The target is a PepSY domain-containing protein from an unclassified Rhizobacter, and the sequence used here may be a single domain of it. The site is an arginine-rich stretch of strand and an adjoining loop with two tryptophans.

Target sequence: MTSDEAIAFTRSLAAERGWPVLEPVHAERRRPWWVMAPRWIVVSNWGSRGTSVRVEIDDRTGKVLLQGYLPR

Starting minibinder, 83 residues: SNEAEAELLRMDAIIANVVVEAFKSGSDSEAVRRAVRTLARIGRALGLTVRIGPHQIEFRMKSGTILEVPYSAMIRFAKKALQ

All structures and outcomes are computed rather than measured, with each change in binding reflecting how a structure prediction model rates that variant's interface.

At the start, the binder's third strand pairs with the target, using the backbones of Ile66 and Glu68 to hydrogen bond with those of target Arg29, Arg31 and Trp33. Binder Asp12, Glu58 and Glu68 form salt bridges to the target's arginines, while side chains from the first helix, third strand and third helix gather around target Trp33.

Round 1 tries D12Y in the first helix, and the variant scores below the starting design. Binder Asp12 forms a salt bridge with target Arg31, lies against Trp33 and shares a backbone hydrogen bond with it. With tyrosine, the model cannot place the binder reliably, so the new contacts are unknown. A bulky neutral ring is probably a poor substitute for the small acid.

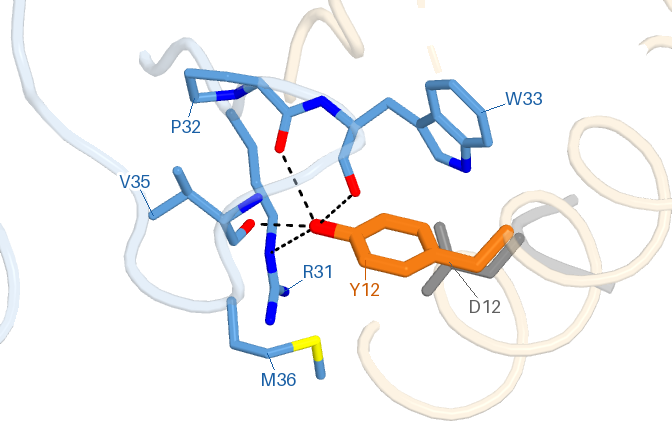
D12Y is shown near target Arg31, Trp33 and Met36, with the old side chain gray, the new one orange and target residues blue. Dashes in these pictures mark polar contacts in a single prediction; the text follows the consensus of the predictions, so the two can differ.

Round 2 combines T65Y and E68K on the third strand, and predicted binding is far weaker than at the start. Binder Thr65 normally hydrogen bonds to target Arg29, and Glu68 pairs with target Arg30 and Arg39. The variant has no dependable bound arrangement. Repulsion between lysine and those arginines is plausible, but the two swaps cannot be judged separately.

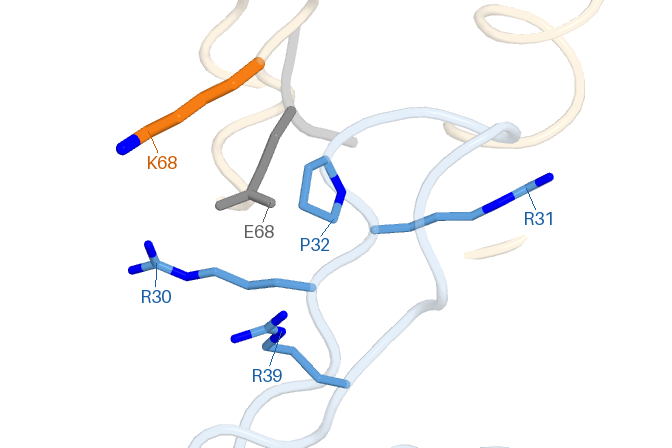
E68K is shown with target Arg30, Arg31, Pro32 and Arg39.

In round 3, E58D on the second strand scores above the starting design and becomes the current lead. Both glutamate and aspartate form a salt bridge with target Arg30, so the contacts do not explain the gain. The shorter acid may give up less flexibility on binding.

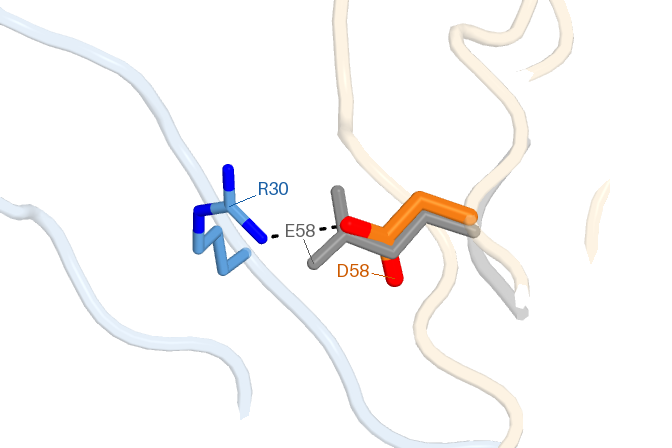
E58D is shown beside target Arg30.

Round 4 makes I66M, which by the model is less likely to bind than the current lead. Like isoleucine, methionine rests against target Arg30 and keeps the backbone bonds to Arg29 and Arg31. Elsewhere, binder Asp58 loses its salt bridge to Arg30, and binder Val19 loses contact with target Trp33. Isoleucine's branched side chain suits strands and may hold this region in better shape.

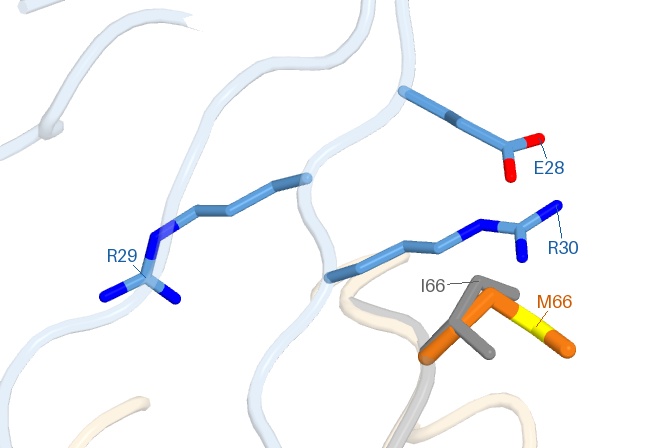
I66M appears alongside target Glu28, Arg29 and Arg30.

Round 5 puts Q56E on the second strand, and the design is predicted to bind more tightly than the current lead. Glutamine only grazes target Arg30, whereas glutamate forms a salt bridge with it. That arginine now has binder Glu56, Asp58 and Glu68 around it, an acidic cluster that seems to suit its broad, positively charged tip. The swap is kept.

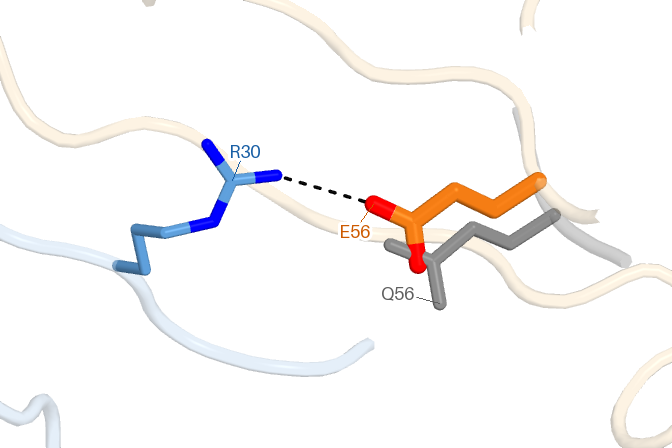
Q56E is drawn next to target Arg30.

Round 6 changes the same position with E56K and scores far below the current lead. The salt bridge gives way to a positive charge close to target Arg30, which probably repels it. The binder's first helix also loses contacts: Leu9 with target Met36, Val19 with Trp33, and the hydrogen bond from Asp12 to the Trp34 backbone. Glu56 stays.

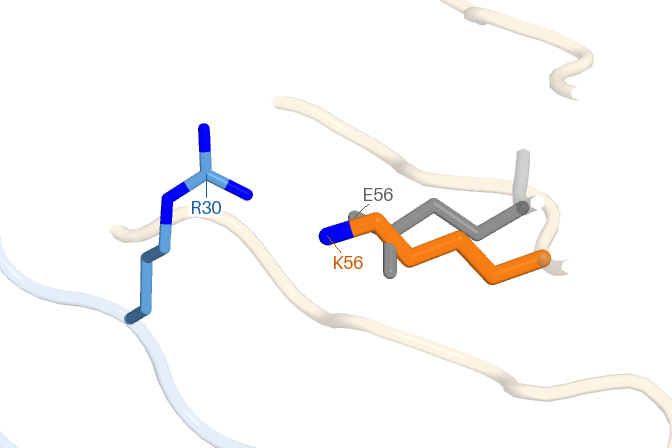
E56K is shown with target Arg30.

Round 7 pairs E7R with A73K, giving a design that the model finds more likely to bind, and both swaps enter the current lead. In the third helix, binder Lys73 keeps alanine's contact with target Trp33 and reaches far enough to hydrogen bond with its backbone. Position 7 in the first helix has no lasting target contact before or after. The new bond is a possible explanation, though neither swap is tested alone.

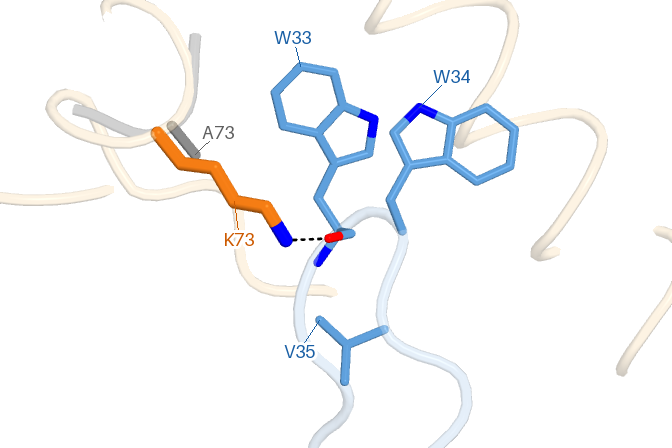
A73K is shown by target Trp33, Trp34 and Val35.

With D12Y and D58Q together in round 8, modelled binding is far weaker than for the current lead. The swaps remove the charges that pair with target Arg31 and Arg30, respectively, and in this lead binder Asp12 also touches and hydrogen bonds with both tryptophans. No trustworthy complex emerges. Losing acids at both arginines may be the cause, but the share due to D58Q is unresolved.

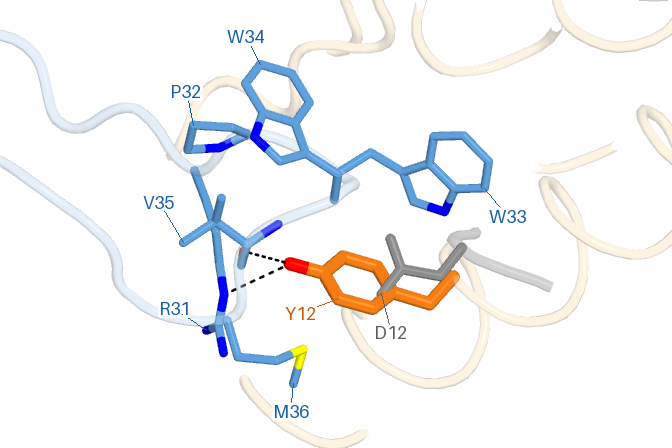
D12Y is drawn with the target segment from Arg31 to Met36.

Round 9 tests A16I in the first helix with F77L in the third, and the pair scores below the current lead. Binder Ile16 presses against target Trp33 and Trp34, which alanine hardly reaches. Leu77 touches both, as phenylalanine does, and binder Leu67 gains contact with Trp33. These contacts do not account for the drop. Crowding at position 16 or loss of the aromatic ring at 77 could contribute.

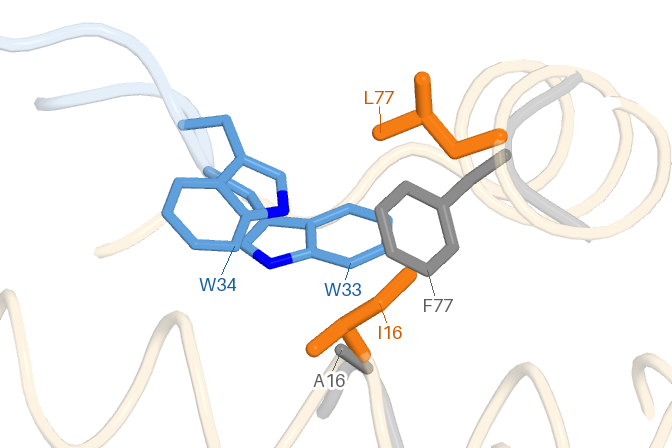
F77L and A16I are shown around target Trp33 and Trp34.

In round 10, E68T is predicted to bind more weakly than the current lead. Threonine preserves the backbone bonds to target Arg31 and Trp33 and makes a hydrogen bond to Arg30. It gives up glutamate's packing against Arg30 and its salt bridges to Arg30 and Arg39. A neutral hydrogen bond apparently cannot replace the longer, charged side chain.

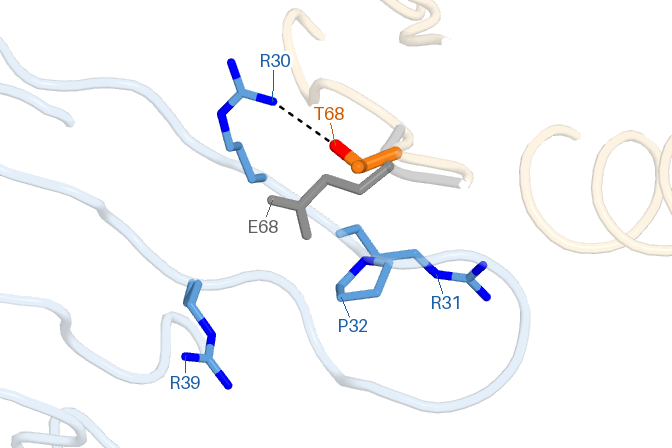
E68T appears with target Arg30, Arg31, Pro32 and Arg39.

Round 11 makes V69A on the third strand, leaving the design less likely to bind than the current lead, by the model. Valine sits against target Trp33, while alanine scarcely meets it. Binder Leu67 picks up contact with that tryptophan, but this seems too little to make up for the lost hydrophobic cover.

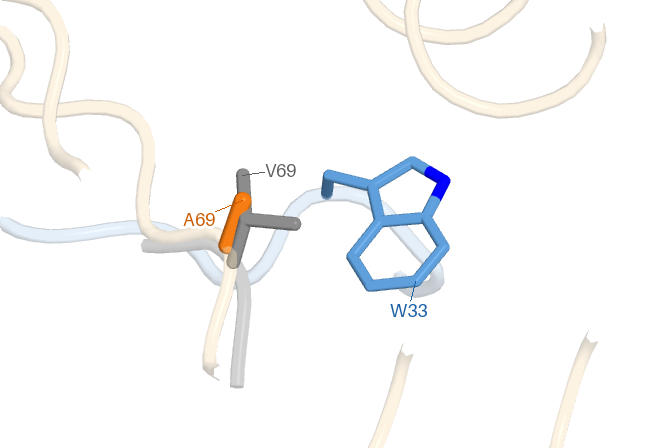
V69A is shown beside target Trp33.

Round 12 tries E56F, which scores far below the current lead. The salt bridge to target Arg30 disappears, and phenylalanine finds no consistent contact of its own. Binder Glu68 also loses its bridge to target Arg39. Taken with the glutamine and lysine variants, this suggests that negative charge is what matters at position 56.

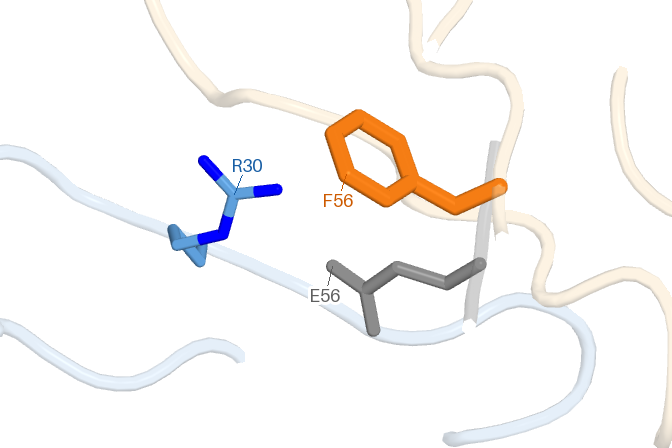
E56F is drawn near target Arg30.

In round 13, A16L scores about level with the current lead and is not carried forward. Alanine just brushes target Trp33 and Trp34, whereas leucine settles against Trp33. The position evidently has room for a larger side chain without profiting from it. Because leucine and isoleucine differ in shape, this does not settle which swap is responsible in round 9.

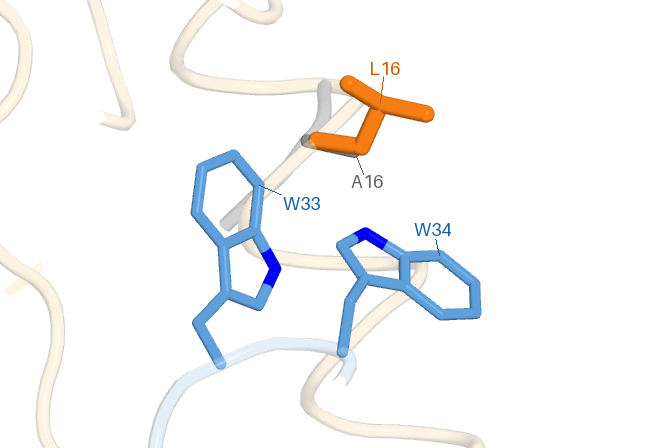
A16L is shown with target Trp33 and Trp34.

Round 14 introduces E68F, and the model expects weaker binding than for the current lead. The ring lies against target Arg30, Arg31 and Pro32, and the backbone pairing survives. However, the salt bridges to Arg30 and Arg39 are gone, and binder Lys73 no longer packs against target Trp33. As with threonine, other contacts appear unable to compensate for the missing charge.

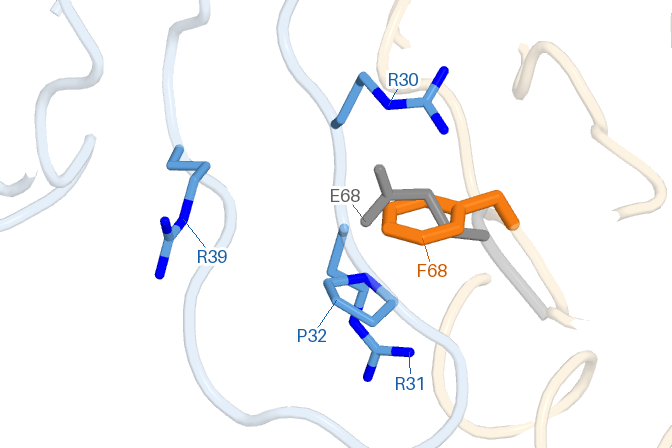
E68F is drawn among target Arg30, Arg31, Pro32 and Arg39.

Round 15 places L8E in the first helix, and the variant scores above the current lead and replaces it. Leucine offers target Arg31 only nonpolar contact. Glutamate still lies along the arginine and adds a salt bridge and a backbone hydrogen bond, probably suiting both its hydrocarbon stem and its charged end. Binder Ala16 also gains contact with target Trp34, and binder Thr65 with Arg30 and Arg31.

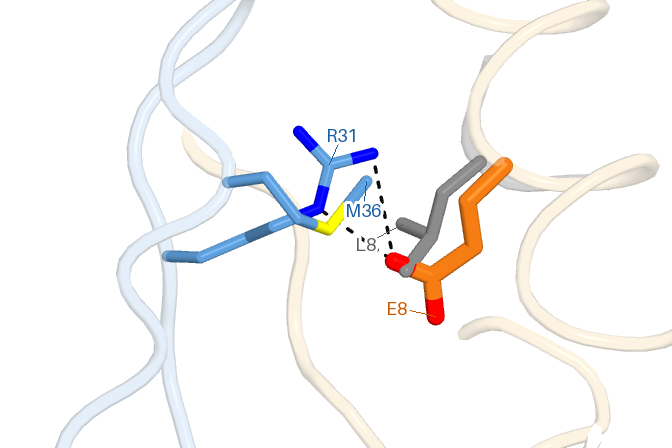
L8E is shown near target Arg31 and Met36.

In round 16, V19A in the first helix leaves predicted binding essentially unchanged, and the current lead keeps its valine. Alanine does not maintain valine's contact with target Trp33. Binder Glu8 also stops packing against target Arg31, and binder Arg51 comes close to the like-charged Arg30. The contacts do not show why this costs so little, although Val19 may be peripheral to the pocket around Trp33.

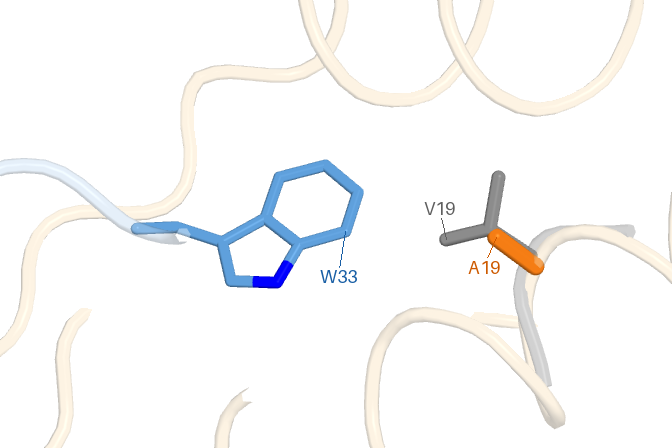
V19A appears next to target Trp33.

The best design is the one from round 15, carrying E7R, L8E, Q56E, E58D and A73K. It is predicted to bind far more tightly than the starting design, and the model is confident in its interface.

Final sequence: SNEAEARELRMDAIIANVVVEAFKSGSDSEAVRRAVRTLARIGRALGLTVRIGPHEIDFRMKSGTILEVPYSKMIRFAKKALQ

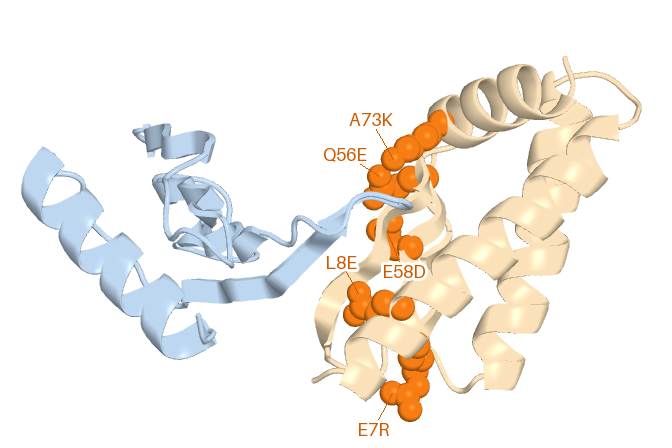
The whole final complex is shown with the target pale blue, the binder pale orange and the side chains that differ from the start as orange spheres.

For this target, the predictions favor a binder that pairs a strand with the target's backbone and meets its arginines with acids. Binder Ile66 and Glu68 supply the pairing, with isoleucine preferred to methionine at 66. Glu56, Asp58 and Glu68 surround target Arg30, with the shorter acid preferred at 58, and Glu68 also reaches Arg39. Binder Glu8 and Asp12 engage target Arg31, while Thr65 hydrogen bonds to Arg29.

At the loop, the predictions favor hydrophobic cover for target Trp33, supplied by binder residues including Ile15, Leu67, Val69 and Phe77. Valine is preferred to alanine at 69, while support for Phe77 and for the hydrogen-bonding Lys73 comes only from paired swaps. Positions 16 and 19 tolerate some change in size. The changes to avoid, by the model, are putting positive charge at position 56 beside Arg30, shrinking Val69, and trading the acids at 12, 56 or 68 for neutral or aromatic side chains, even where the replacement adds packing.